# Nanobody variants against a SnoaL-like protein

The target was a SnoaL-like protein from Actinomycetes: MTHSTPQITELPKAVTAFLASDATTSPQTTAELFTEQAVVVDDGHTYRGRAAILDWRSGAARAFSYTKTLTSAQQLGAVIEVTERLEGDFPGGRVDLRSSFTLGRNGLIESLTIAAAD

The starting nanobody, numbered sequentially along its chain, was: QVQLVESGGGMVQPGGSLRLSCAASGFTFSSFGMSWVRRAPGKGPEWVSSIYPRSGNTLYADSVKGRFTISRDNAKNTLYLQMNSLKPEDTALYYCAKLNVFGGQVDFDWGQGTQVTVSS

Predicted structure:
């Protein structure tokens, strides 16, 4: 039996802040959106805890110019899943990113998985 | 650590063919989009072709459509570029690139490149 998951119209504050962050956002500010023991899986690479997440964001360099459009947001049980479409001057010119969040106590991000979606 | 090792370059006359290979390790190859990018002498990087992991969809720059074919063998962790009807303008250092997705950003891991030279 297939069922549709309701679209959500408002995202938790930590999720919205993460999606709005970019190269000009302090990596420390971004890392503070996560719980102390949070786990990020980014393209299959795992970063555990705020120190690793801070290093992950500090090492990020934006090599390409592109726009982002939020195309969907759904809640699947405890998981908030969003899709963003990136379009710009990188190889292929377009990619959809799927991000899956879970929240911990105090509304901070406990887990985040990011990957390209076909 | 991601490793991408290109091979198969060489010298060929106009109209000739070459097949480039890229051996990949250090990541789950089948889960990632892969691209070929080239750099001609004195020029910046130029995207050539991409192949997507789940759909298998392929994309080509206009300058190579109909002449080049990108493919992948997920069992061998290998990306290929078949280059036919080569022109002097195709002379470049050809790089294999792994698409990275990172917190709303796009980046790539690159190999060292393999030289393709098309001349009489």

All structures and binding changes described here were predicted computationally, and none was measured.

## 1. L to Y at position 99

Mutating L to Y at position 99, in the binder's CDR3, had a negative predicted effect. Neither the starting design nor this mutant could be placed reliably on the target, so no contacts explained the result. The starting design remained the template, the best sequence so far and the basis for the next mutation.

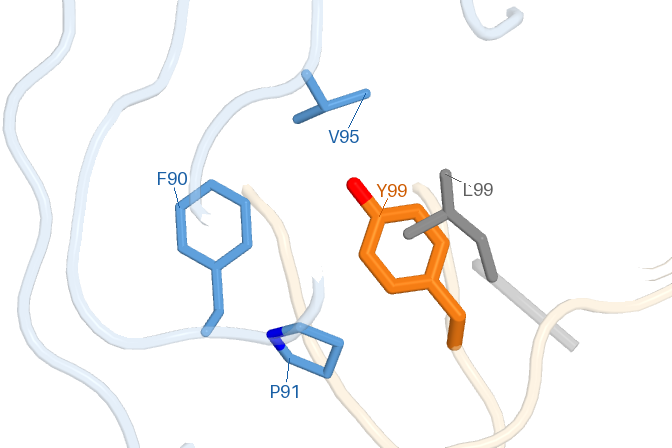
L to Y at position 99, with the old side chain in gray, the new one in orange, and target residues F90, P91 and V95 in blue. Only one of the repeated predictions is pictured each time, with dashes for its possible hydrogen bonds; only those that persist from model to model count as bonds in the text.

## 2. G to R at position 33

The mutation of G to R at position 33, in CDR1, brought a large predicted gain. The binder now adopted a well-defined pose, in which R33 formed a salt bridge with target D118, hydrogen-bonded to the backbone of target R94, and lay against V95 and D118. Glycine has no side chain to offer, whereas the long, positively charged arginine probably anchored the binder at this acidic site. This mutant became the template.

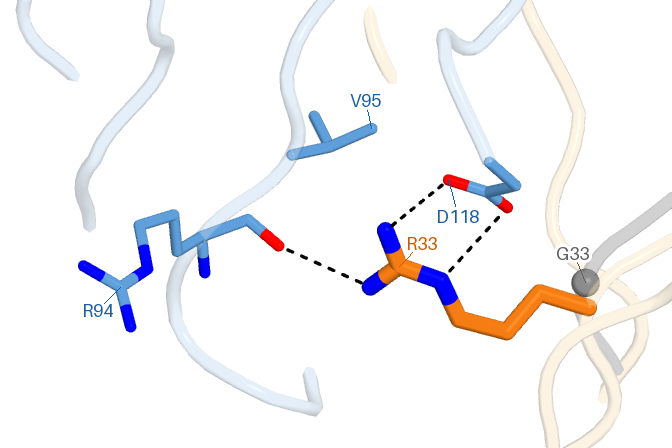
G to R at position 33, shown with target R94, V95 and D118.

## 3. F to M at position 108

Changing F to M at position 108, in CDR3, was predicted to be highly damaging. The phenylalanine had rested against target F64, F90 and P91. Methionine kept F64 and P91 but lost F90, while binder W110 parted from target P91 and binder V101 from target D43. A flexible chain appeared to be a poor substitute for a flat ring in this aromatic patch, and F108 was retained.

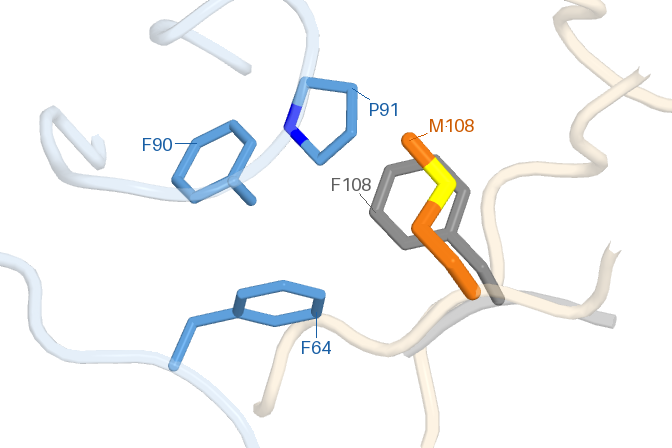
F to M at position 108, beside target F64, F90 and P91.

## 4. G to W at position 103

A predicted loss followed the mutation of G to W at position 103, in CDR3. The glycine backbone had hydrogen-bonded to target D42 and R57. Tryptophan kept the first bond and added packing against target W56, R57 and A60, but gave up the second. The added surface apparently did not compensate for the altered backbone interaction, so the template was unchanged.

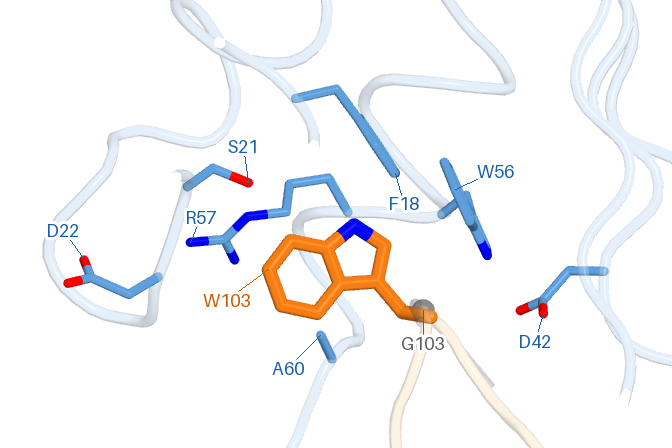
G to W at position 103, among target residues including D42, W56, R57 and A60.

## 5. F to V at position 102

The CDR3 mutation of F to V at position 102 was predicted to boost binding. Phenylalanine had contacted target W56, G59 and A60, whereas valine sat against target A61 and formed a backbone-to-backbone hydrogen bond with it. Binder G104 also gained a backbone hydrogen bond to target D42, and binder Q105 and L99 reached target A61 and V95, respectively.

The smaller side chain may have let the loop settle more closely, outweighing the lost contacts of binder V101 with target L97 and A116 and of binder R33 with target V95. The new template carried both R33 and V102.

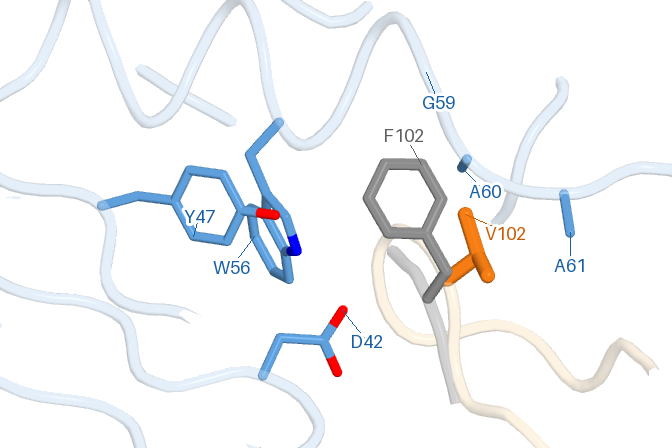
F to V at position 102, with target residues including D42, W56, G59, A60 and A61.

## 6. V to K at position 101

For V to K at position 101, also in CDR3, the predicted effect was strongly negative. Valine had touched target D43 and hydrogen-bonded to it through the backbone, but the lysine mutant had no reliable placement. Although acidic residues lay nearby, so did the target's hydrophobic V95, L97 and I114, which may have accommodated a long, charged side chain poorly. The template kept V101.

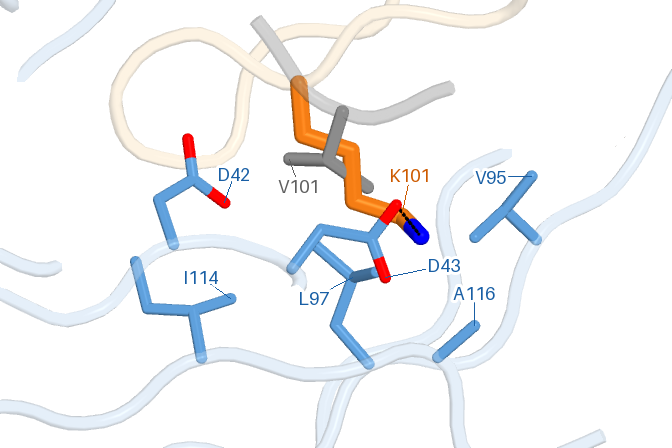
V to K at position 101, near target D42, D43, V95, L97, I114 and A116.

## 7. R to N at position 54

In CDR2, mutating R to N at position 54 was predicted to diminish binding. Both residues hydrogen-bonded to the backbone of target D118, and elsewhere target V95 exchanged a contact with binder V106 for one with binder R33. These changes did not clearly explain the result, though removing a positive charge near an aspartate may have contributed. R54 was kept.

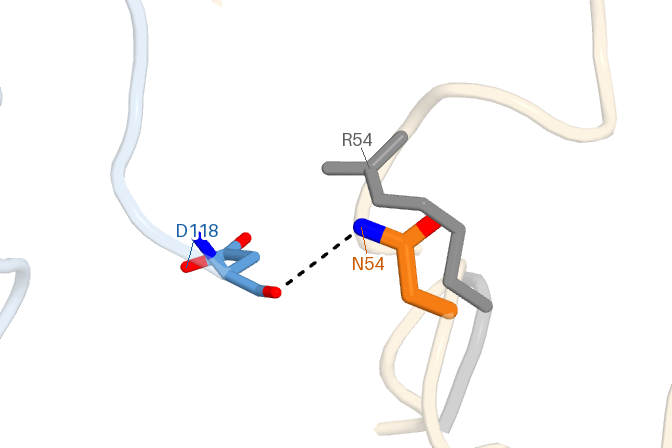
R to N at position 54, next to target D118.

## 8. V to H at position 102

Changing V to H at position 102 gave a predicted loss. Histidine preserved the backbone bond with target A61 and added a hydrogen bond to the backbone of target G59, but lacked valine's packing against A61. Binder L99 and V106 also lost contact with target V95. The extra polar interaction seemed to be worth less than this nonpolar packing, and the mutation was not carried forward.

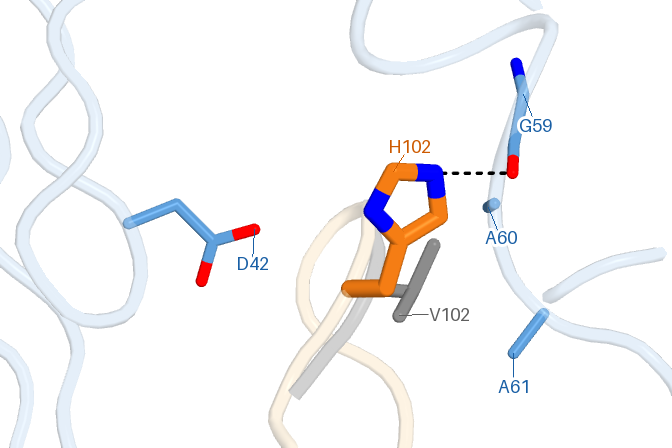
V to H at position 102, shown with target D42, G59, A60 and A61.

## 9. V to W at position 102

The mutation of V to W at position 102 was predicted to diminish binding sharply. Tryptophan lay against target G59 and A60, much as phenylalanine had, and the backbone bond with A61 disappeared. So did the bond from binder G104 to target D42 and the packing of binder V106 against target Y66. Valine stayed in the template, having outranked all three aromatic residues, which suggested that bulk here disturbed the loop's fit.

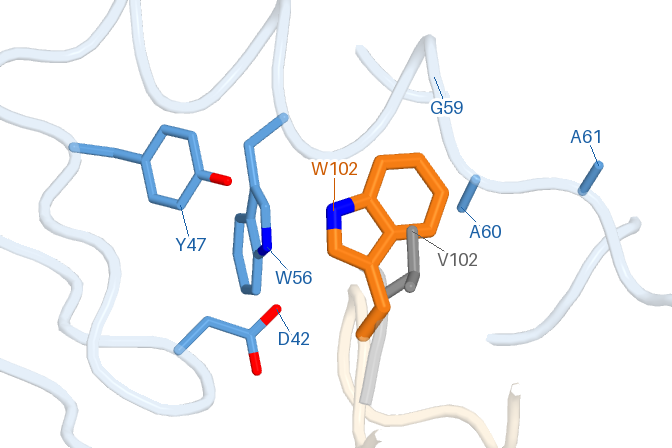
V to W at position 102, among target residues including W56, G59, A60 and A61.

## 10. F to W at position 108

A large predicted loss accompanied F to W at position 108. Phenylalanine had fitted against target F64, F90 and P91, but with tryptophan the binder could no longer be positioned with confidence. Together with the methionine mutant, this implied that the patch favored the size and shape of a phenyl ring over hydrophobicity alone. The template was left as it stood.

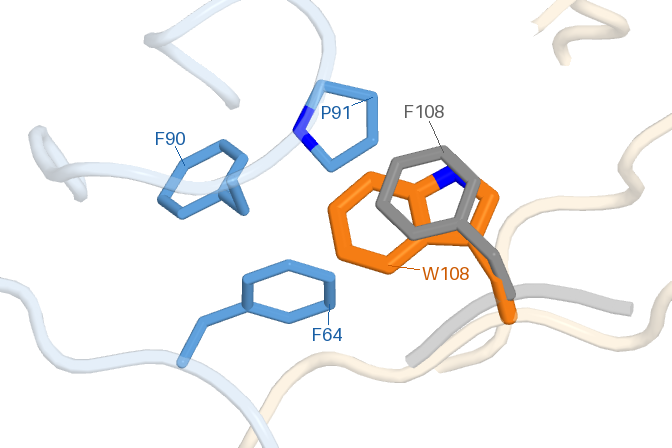
F to W at position 108, with target F64, F90 and P91.

## 11. D to E at position 107

Mutating D to E at position 107, in CDR3, was predicted to be severely damaging. Aspartate had rested against target A61, while glutamate only grazed target F64. Binder V102 lost its bond and packing with A61, and binder G104 its bond to target D42. Since the charge was unchanged, the extra methylene group probably displaced the neighboring loop. D107 was retained.

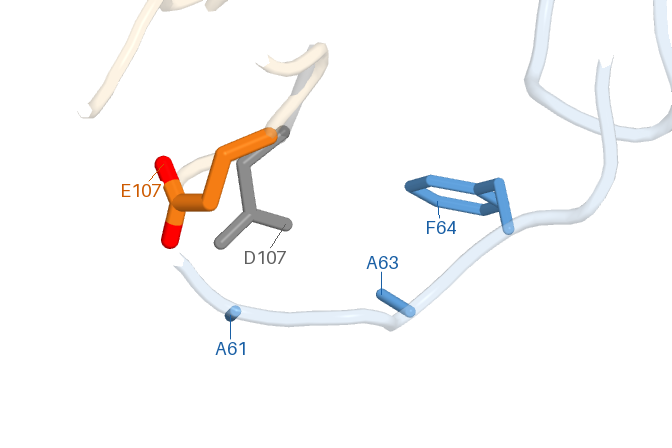
D to E at position 107, beside target A61, A63 and F64.

## 12. G to F at position 103

The predicted effect of G to F at position 103 was strongly negative. The ring reached target F18, T30, W56, R57 and A60, and the backbone still bonded to D42, but glycine's bond to R57 was gone. The backbone bonds of binder V102 and G104 were lost as well. As with tryptophan, added packing seemed unable to replace the backbone arrangement that glycine allowed, and G103 remained.

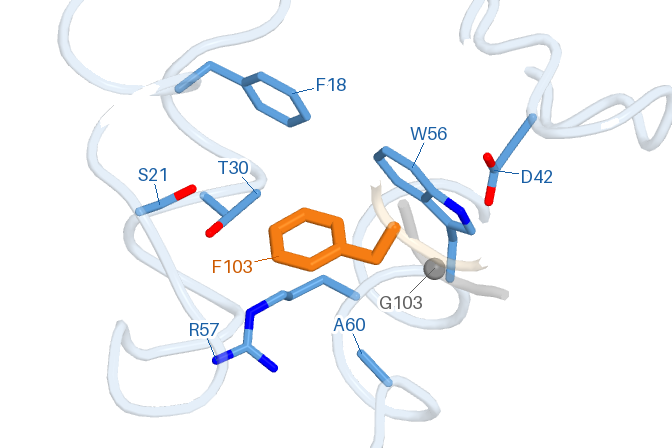
G to F at position 103, among target residues including F18, T30, D42, W56, R57 and A60.

## 13. Y to A at position 52

The CDR2 mutation of Y to A at position 52 was predicted to be damaging. Alanine still touched target D118, as tyrosine had, and binder S55 gained a hydrogen bond to it. However, binder R33 lost both its salt bridge with D118 and its bond to target R94. The tyrosine, which was kept, may therefore have helped to hold that arginine in place.

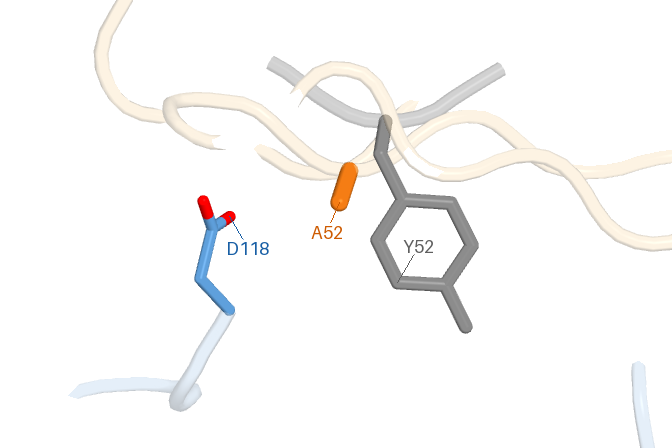
Y to A at position 52, next to target D118.

## 14. V to Y at position 106

Changing V to Y at position 106, in CDR3, produced a large predicted loss. Valine had nestled among target Y66, L86, F90 and V95, with a backbone hydrogen bond to Y66. The mutant yielded no dependable pose, plausibly because tyrosine was too large for this mostly hydrophobic hollow. The template retained valine.

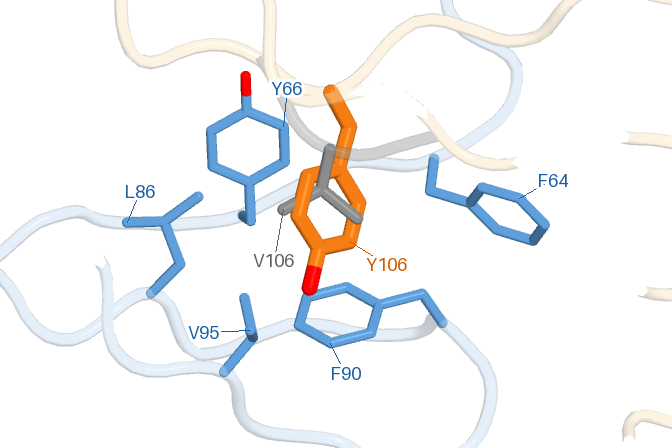
V to Y at position 106, shown with target F64, Y66, L86, F90 and V95.

## 15. P to N at position 53

Mutating P to N at position 53, in CDR2, was predicted to diminish binding greatly. Proline had sat against target D118, which asparagine scarcely reached. Binder R33 lost its salt bridge and hydrogen-bonded to the backbone of target A117 instead of R94. The rigid proline probably helped to organize the residues around D118, and it stayed in the template.

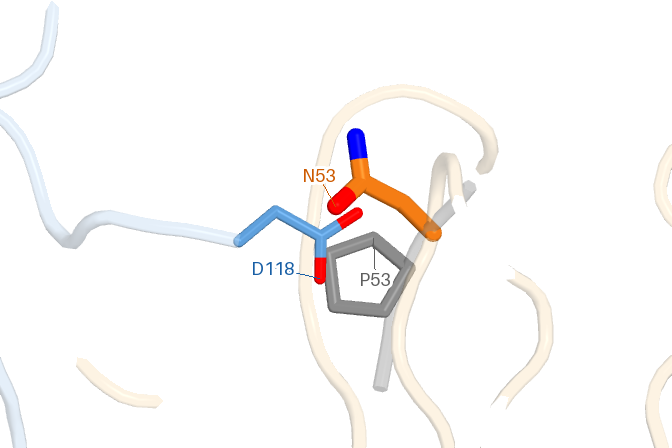
P to N at position 53, beside target D118.

## 16. F to P at position 32

The CDR1 mutation of F to P at position 32 was predicted to be advantageous. Phenylalanine had only brushed target D43, and proline made no consistent target contact, so direct interactions did not account for the gain. Proline may have restrained the loop next to binder R33. This mutation was carried forward.

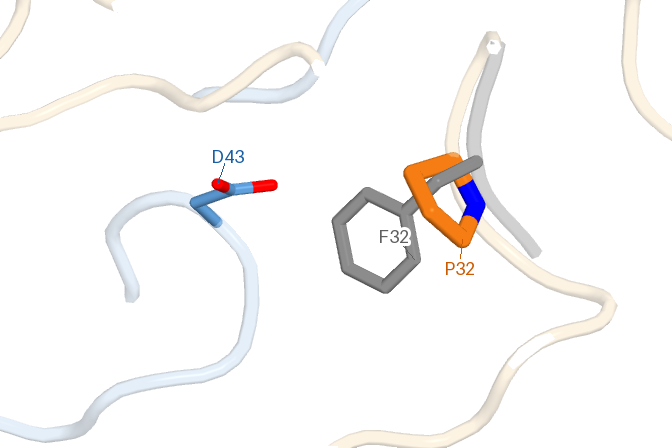
F to P at position 32, shown with target D43.

## The best design and what the predictions favored

The best design combined F to P at position 32, G to R at position 33 and F to V at position 102. It had a confidently modelled interface and showed a large predicted gain over the starting nanobody.

Its sequence was: QVQLVESGGGMVQPGGSLRLSCAASGFTFSSPRMSWVRRAPGKGPEWVSSIYPRSGNTLYADSVKGRFTISRDNAKNTLYLQMNSLKPEDTALYYCAKLNVVGGQVDFDWGQGTQVTVSS

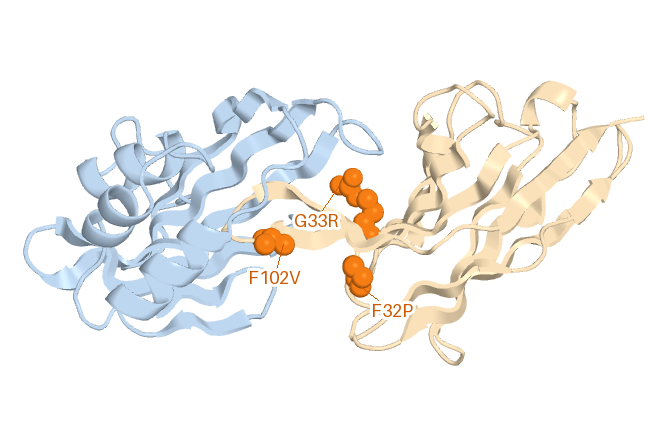
The whole final complex, with the target in pale blue, the binder in pale orange, and the side chains that differ from the start as orange spheres.

The predictions favored a binder that engaged three parts of this target. Around target D118, they favored a positively charged R33 for the salt bridge, accompanied by an aromatic Y52, a rigid P53 and a second arginine at position 54. Proline was preferred to phenylalanine at position 32, despite having no stable contact.

Along target D42, D43, R57 and A61, the interface relied on backbone hydrogen bonds from binder positions 101 to 104. Compact residues suited this region: valine at 101 and 102, glycine at 103, and the shorter acidic side chain at nearby 107.

On the hydrophobic surface formed by target F64, Y66, L86, F90, P91 and V95, the preferred binder residues were valine at 106 and phenylalanine at 108. Binder L99 added contact with target V95, and framework residues V37, W47 and W110, which were not varied, surrounded target P91.

The predictions argued against aromatic bulk at binder positions 102, 103 and 106, lysine at 101, a larger or more flexible residue at 108, and CDR2 mutations that disturbed the R33 salt bridge.